Scientist: The target is a bacterial ABM domain-containing protein: MYIVNVPIQIKEGFKEQFVAGIKENASHAQNDESGCLQFNVIQDSNDSNRIWVYEVYKDEAAFAAHQQSPHYLKFRGMSDEWRADTSAQGAGRGCANIWPPDDDWS

The starting binder is a nanobody, numbered sequentially like the target: QVQLQESGGGLVQPGGSLRLSCAASGFISSVPGIYWVRQAPEKGLEWVSTIVPSVDEVYYKDSVKGRFTVSRDNAKNTLYLQMNSLKPEDAAQYYCAKDDPDSDDYYGGSLEDLYRGQGTQVTVSS

Structure prediction before any mutation:
């Protein structure tokens, strides 16, 4: 499995737009991509403008296919003005699963 | 790696039209997504349009939808941005850009991290 676990900081005043956009991206990923096994959009209880994405892909090629999808590319371009700068950008991209074993996930 | 070069900027009156060109040094169809972005003086980059060559789809920022149109000439390996009904707020340096496949910032990166050309200036004045 290929796991994405990244924080995204939303710019003050843009939470509604960002959440709507990333939910659309996540829904298409889960429904339209056979290689997308899980796509969670998670809000930090201590900072309502911090969103985590937790995404599980069959393999790295499945993640690359997600990044080439129309729904990802739409969100990627559109969402830039809604995001604050983040020092964690790129962190947690391409994580490997250690536990539970990959075979136990299906 | 596909290289991108913008041209076709100039001075136009409000309500006027311009067509920008984005010449590519490789196959446009091999690039997952191409963007038009713009930068007004003392502002950051602003998203204008996304082009997905594989499905021939184009998405627009709401403020330009209906006024701007992207088209493609595969024989010339060139994208065009037709800008109609130009407004003073459209004045900016315009860039065509793509994700950098070698960047660690690819997922969730800012528009500043895109690989882009030198840009072309659009000025709108009465």
């Amino acid at each position: 499995m290929y796991i994405v676990n990244v924080p995204i900081q939303i710019k003050e005043g843009f939470k509604e737009q960002f959440v709507a956009g990333i939910k659309e991206n996540a829904s298409h990923a889960q429904n339209d991509e056979s290689g997308c096994l899980q796509f969670n959009v998670i809000q930090d209880s201590n900072d309502s403008n911090r969103i985590w994405v937790y995404e599980v892909y069959k393999d790295e090629a499945a993640f690359a296919a997600h990044q080439q999808s129309p729904h990802y590319l739409k969100f990627r371009g559109m969402s830039d003005e809604w995001r604050a700068d983040t020092s964690a950008q790129g962190a947690g991209r391409g994580c490997a699963n250690i536990w539970p074993p990959d075979d136990d996930w299906s | 790696q596909v290289q991108l070069q913008e041209s076709g900027g100039g001075l136009v009156q409000p309500g006027g039209s311009l067509r920008l060109s984005c010449a590519a040094s490789g196959f446009i169809s091999s690039v997952p997504g191409i963007y038009w972005v713009r930068q007004a003086p003392e502002k950051g980059l602003e998203w204008v349009s996304t082009i997905v060559p594989s499905v021939d789809e184009v998405y627009y920022k709401d403020s330009v939808k209906g006024r701007f149109t992207v088209s493609r000439d595969n024989a010339k390996n060139t994208l065009y941005l037709q800008m109609n009904s130009l407004k003073p707020e459209d004045a900016a340096q315009y860039y065509c850009a793509k994700d950098d496949p070698d960047s660690d910032d690819y997922y969730g990166g800012s528009l500043e991290d895109l690989y882009r050309g030198q840009g072309t200036q659009v000025t709108v004045s009465s």

All structures and outcomes here are computed predictions, unconfirmed by experiment.

Would the binder bind better or worse after Y59E and D104Q?

Colleague: Worse, the predictions say. In CDR2, E59 keeps the tyrosine's contact with target K74 and adds a salt bridge to it. In CDR3, Q104 retains the backbone hydrogen bond to target R93. These contacts don't explain the decline, and neither substitution is kept.

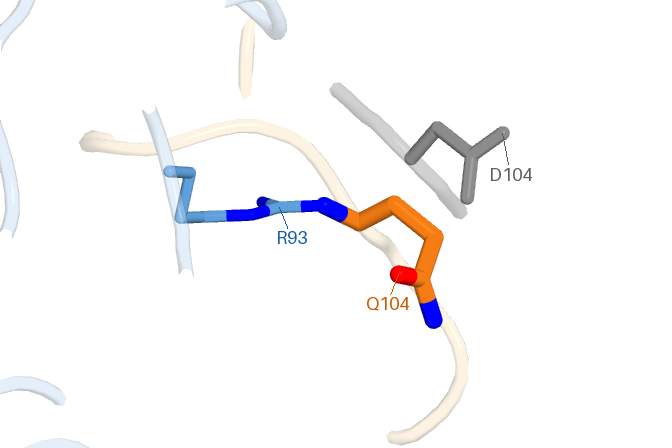
D104Q beside target R93, with the old side chain gray, the new one orange and the target's residues blue. Each close-up shows one of several predicted models, with close polar atoms joined by dashes; a bond that most other predictions lack is treated as absent in the text.

Scientist: Is the Y106S variant an improvement or a regression?

Colleague: Neither; predicted binding is on par, so the working design stands. This CDR3 tyrosine rests against target Q67, whereas serine only grazes target Q89 and G90. The ring seems dispensable.

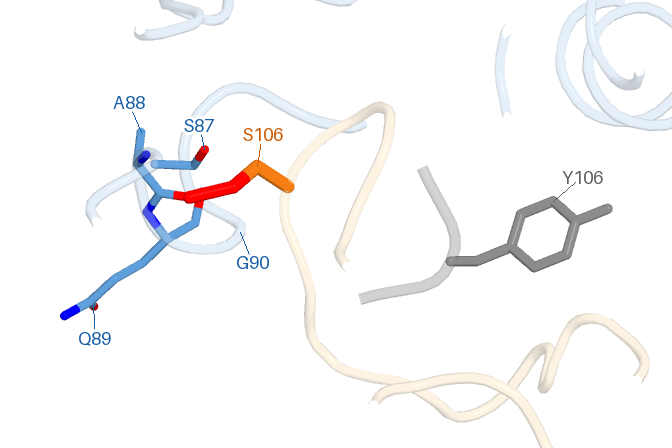
Y106S near target Q89 and G90, with the old binder laid onto the new pose.

Scientist: Can V52N, Y59D and G108L together be regarded as beneficial?

Colleague: No, they are predicted to be detrimental. In CDR3, L108 reaches target I8, Y72 and F75, which glycine cannot. But in CDR2, N52 loses valine's contact with target P70, D59 meets target K74 without a salt bridge, and elsewhere binder D104 loses its bond to target R93. A more polar CDR2 may outweigh useful new packing.

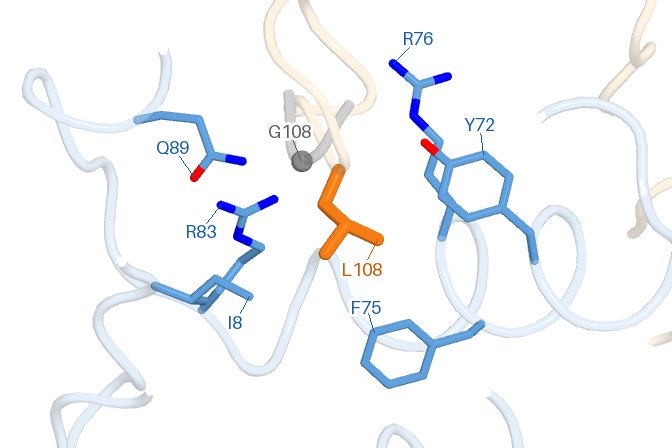
G108L among target I8, Y72, F75 and R83.

Scientist: Give me a call on G33Y, Y107H and G108S: keep, cut, or indifferent?

Colleague: Cut; predicted binding worsens greatly. The variant cannot be placed reliably, so its contacts are unknown. Beforehand, CDR3's Y107 sits against target V6, V53 and Y72, and both glycines only skim the target. Histidine may suit that hydrophobic patch poorly, or Y33 in CDR1 may crowd target L73.

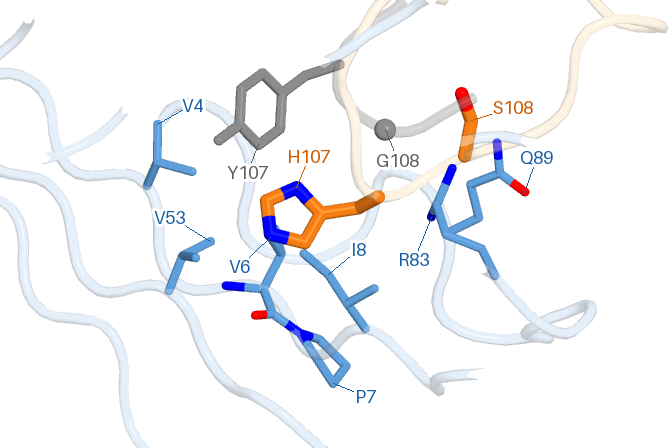
Y107H and G108S laid onto the earlier pose, near target V6, I8, V53 and R83.

Scientist: Would you expect D104P with Y106S to destabilise the complex?

Colleague: No, stability likely stays the same. P104 gives up the backbone hydrogen bond to target R93, while position 106 shifts from target Q67 onto that arginine. Loss and gain may cancel, and the starting sequence remains the working design.

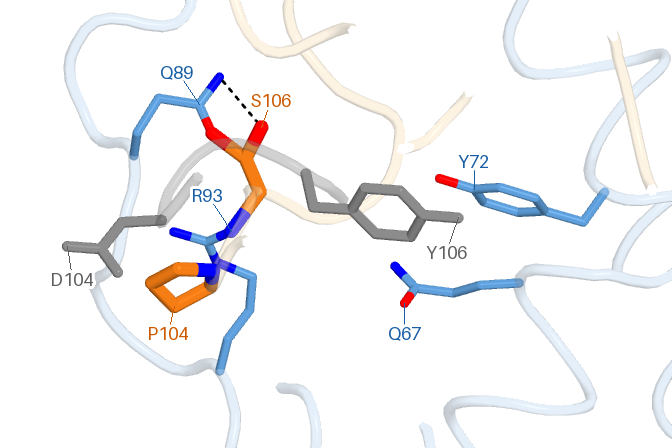
D104P and Y106S near target Q67, Y72, Q89 and R93.

Scientist: Would binding be better or worse after G108Y, S110P and D113Y, all in CDR3?

Colleague: Better, as modelled, and all three enter the working design. Where glycine offers almost nothing, Y108 nestles among target I8, I22, Y72 and F75, hydrogen-bonds to target N25 and makes a backbone bond with target R83. Tyrosine suits a hydrophobic pocket with a polar partner nearby. Binder Y107 also gains contact with target E55, H66 and Q67. Position 110 stays peripheral and 113 has no lasting contact, so Y108 is the plausible contributor, though it isn't isolated.

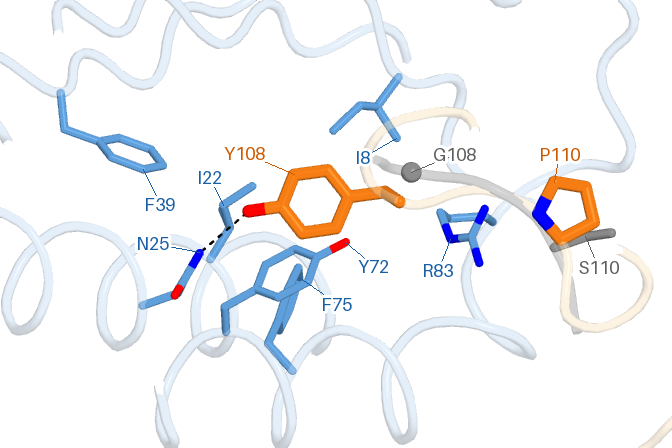
G108Y and S110P with target I8, I22, N25, Y72 and F75.

Scientist: Is V31I with Y106S an improvement or a regression over that design?

Colleague: A predicted improvement, so both carry forward. Y106 now only brushes target R93, while S106 makes a backbone hydrogen bond with target R76. Binder Y59 gains target M78, though binder T50 leaves target L73. Position 31 in CDR1 has no consistent contact either way. Since Y106S alone is neutral in the starting design, the gain may depend on the remodelled loop or an indirect effect of I31.

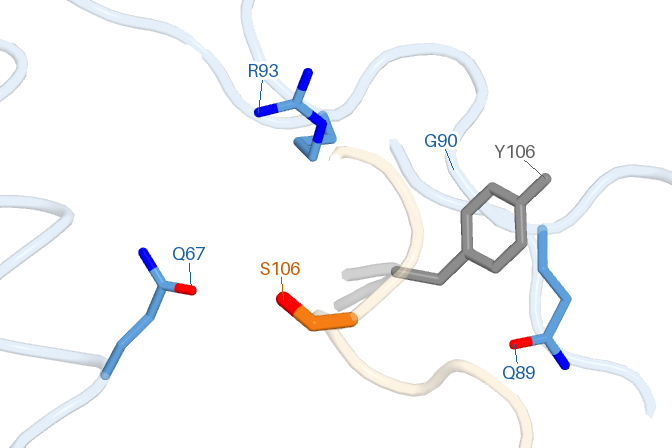
Y106S near target Q67, Q89, G90 and R93.

Scientist: Can G109Y be regarded as beneficial for engaging the target?

Colleague: No, it is computed to be detrimental. Y109 keeps glycine's backbone bonds to target R76 and R83 and adds contacts with target Q89 and G90. However, its CDR3 neighbour Y108 trades target N25 and Y72 for V53 and E55. Glycine probably lets that ring seat more favourably, and it stays.

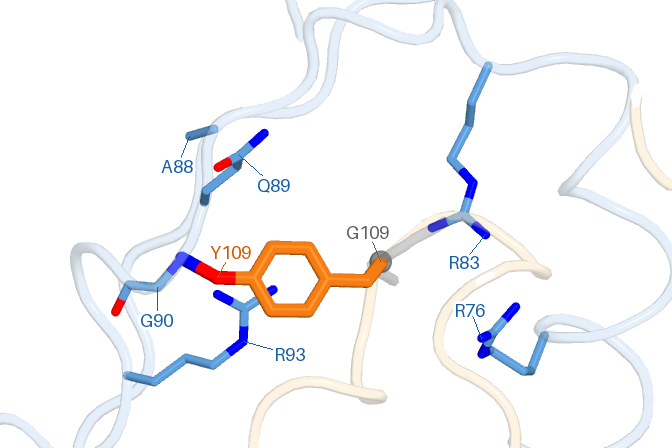
G109Y beside target R76, R83, Q89 and G90.

Scientist: Your call on D104P alone: keep, cut, or indifferent?

Colleague: Keep; predicted binding improves. This time proline preserves the backbone bond to target R93 and also leans against that residue, while binder Y108 gains target R76. Proline may stiffen CDR3 in a useful shape. Its neutral showing alongside Y106S earlier suggests that the surrounding loop matters.

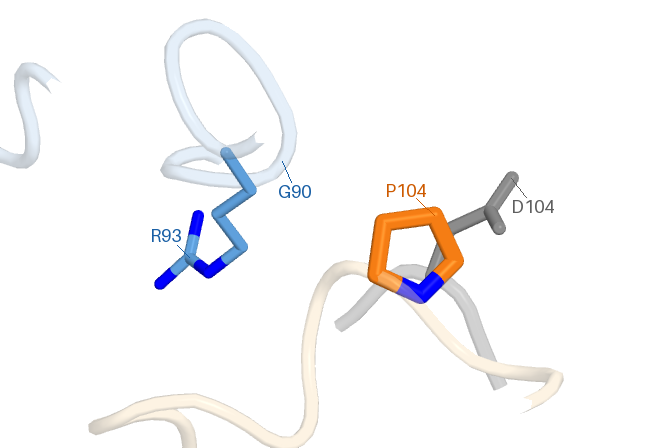
D104P beside target G90 and R93.

Scientist: Would you expect V52W, P104W and G109Y to destabilise the complex?

Colleague: Yes, it is likely destabilised severely, and no dependable arrangement emerges. Large rings replace V52 against target P70 and L73, P104 against target R93, and G109 beside target R76 and R83. Crowding is plausible, and G109Y is already unfavourable alone.

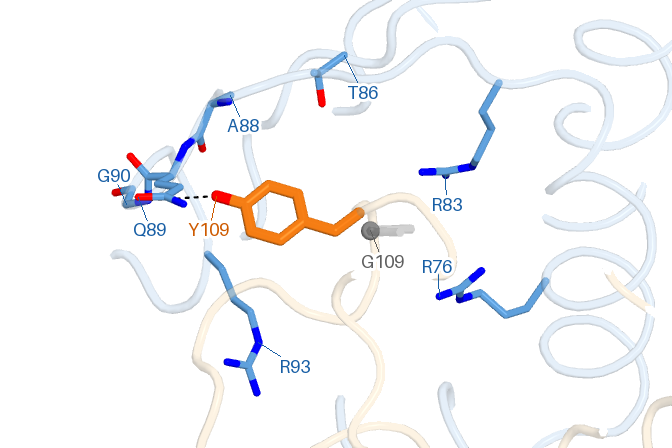
G109Y near target R76, R83, Q89 and R93.

Scientist: Would the binder do better or worse with S103N and P110S?

Colleague: Neither; binding is expected to be similar, so they aren't adopted. Neither residue at 103 holds a target contact, and both at 110 merely skirt target R76. These CDR3 side chains seem to contribute little.

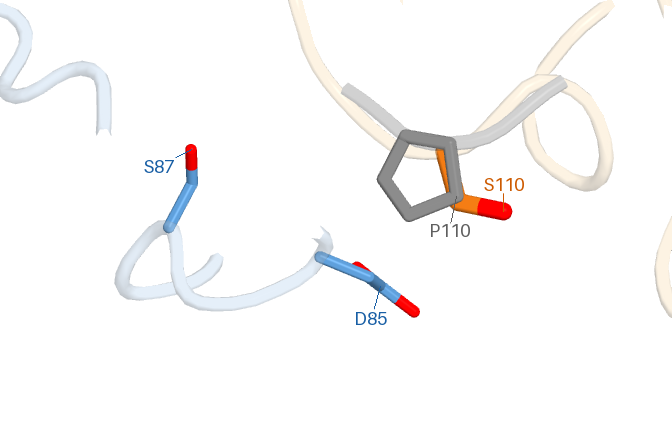
P110S near target D85 and S87.

Scientist: Is the variant with V52L, P104Q and L111A an improvement or a regression?

Colleague: A large predicted regression. L52 still touches target P70 and L73, and Q104 still holds target R93. In CDR3, A111 is too short to keep leucine's packing against target D80, and binder Y59 loses target M78. Lost packing or lost proline rigidity could be responsible, and a new salt bridge from binder D99 to target R76 doesn't compensate.

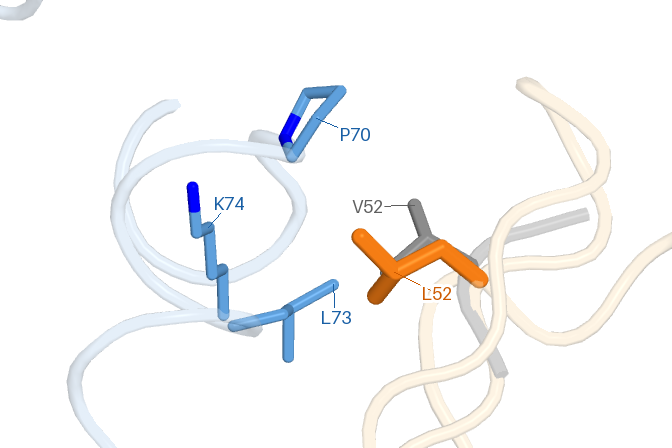
V52L beside target P70, L73 and K74.

Scientist: Can P104Q, S106N and L114I, all in CDR3, be considered beneficial?

Colleague: No, they are predicted to be strongly detrimental. Q104 gains a hydrogen bond to target Y2 but stops packing against target R93. N106 bonds to target R76 in place of serine's backbone link, and I114 loses leucine's faint touch there. Binder Y35 also leaves target R76, and binder Y107 loses its backbone bond to target R93. The fit around both arginines seems disturbed.

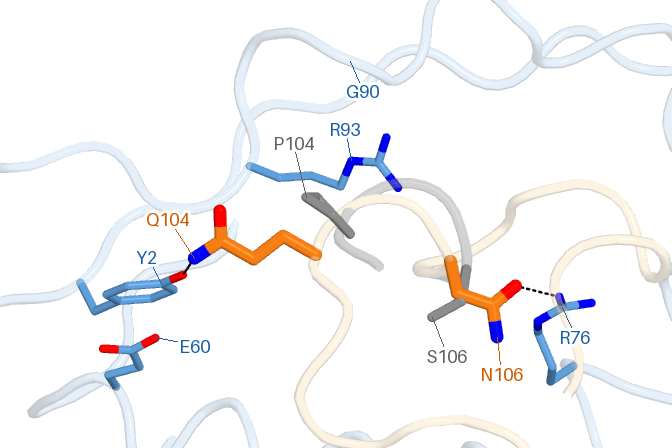
P104Q and S106N with target Y2, R76 and R93.

Scientist: Keep, cut, or indifferent on G33A, Y107L and L111N?

Colleague: Cut; computed binding drops sharply, with no trustworthy placement. In the working design, Y107 lies among target V4, F63, Q67 and Y72 and hydrogen-bonds to target E55 and H66. Leucine has neither its ring nor its hydroxyl. Still, adding bulk at 33 near target L73, or replacing L111 against target D80, could also matter.

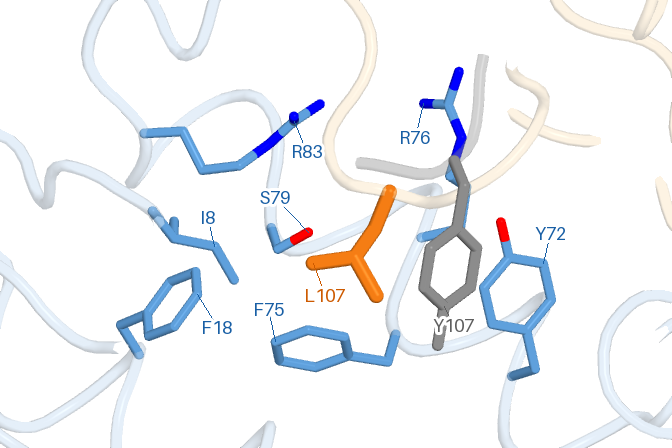
Y107L with target I8, Y72, F75 and R76.

Scientist: Would you expect V52I and P110S to destabilise the complex?

Colleague: No, its stability is likely unchanged, and the working design stands. I52 keeps valine's contacts with target P70 and L73 and extends to K74, while position 110 stays marginal. That patch seems to accept either branched hydrophobic residue.

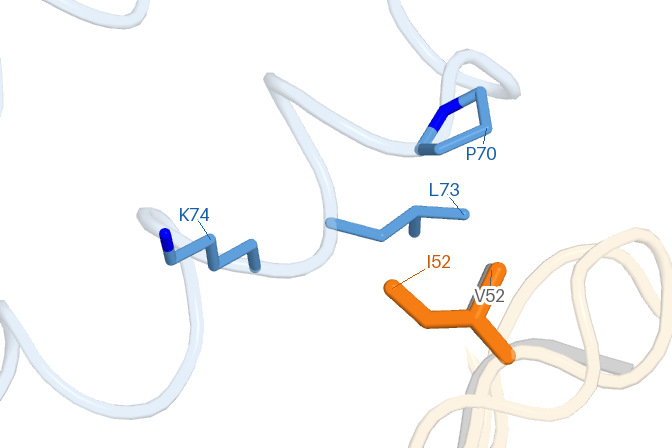
V52I beside target P70, L73 and K74.

Scientist: Would binding be better or worse after Y107F and Y113V?

Colleague: Worse, by prediction. F107 retains most of the ring's packing but loses the hydrogen bonds to target E55 and H66 and the backbone bond to target R93. Position 113 goes from no regular contact to grazing target R76. The missing hydroxyl is the likelier cause, though it isn't tested alone.

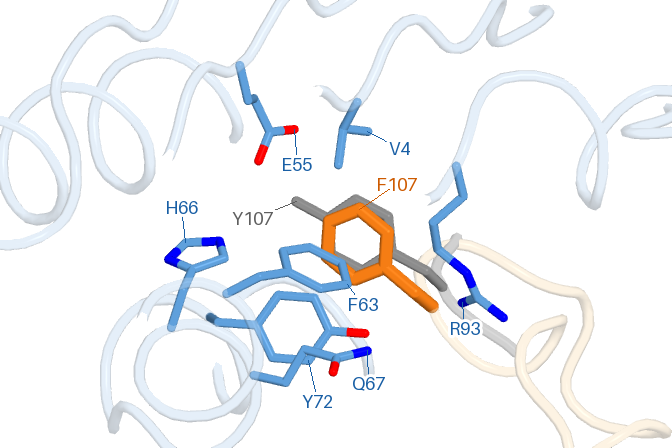
Y107F among target V4, E55, F63, H66, Y72 and R93.

Scientist: Which design is best overall?

Colleague: The one carrying V31I, D104P, Y106S, G108Y, S110P and D113Y. It is predicted to bind far better than the start, with moderate confidence in its interface: QVQLQESGGGLVQPGGSLRLSCAASGFISSIPGIYWVRQAPEKGLEWVSTIVPSVDEVYYKDSVKGRFTVSRDNAKNTLYLQMNSLKPEDAAQYYCAKDDPDSPDSYYGPLEYLYRGQGTQVTVSS

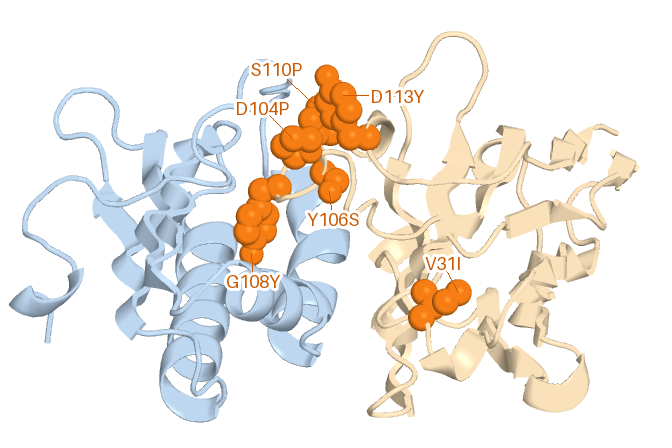
The final complex, with the target pale blue, the binder pale orange and side chains that differ from the start as orange spheres.

Scientist: What does this target want from a binder?

Colleague: The predictions favour tyrosines at binder 107 and 108, pairing hydrophobic packing with hydrogen bonds to target E55, H66 and N25. Around them, they favour compact P104, S106 and G109, making backbone bonds with target R93, R76 and R83. Support appears to come from L111 against target D80, valine or isoleucine at 52 against target P70 and L73, and Y59 against target K74 and M78. Binder positions 103 and 110 look tolerant.

They disfavour a bulky ring at 109. Replacing Y107 or L111, enlarging G33, and putting acids at 59 or glutamine at 104 also look risky, although that evidence comes only from combined substitutions.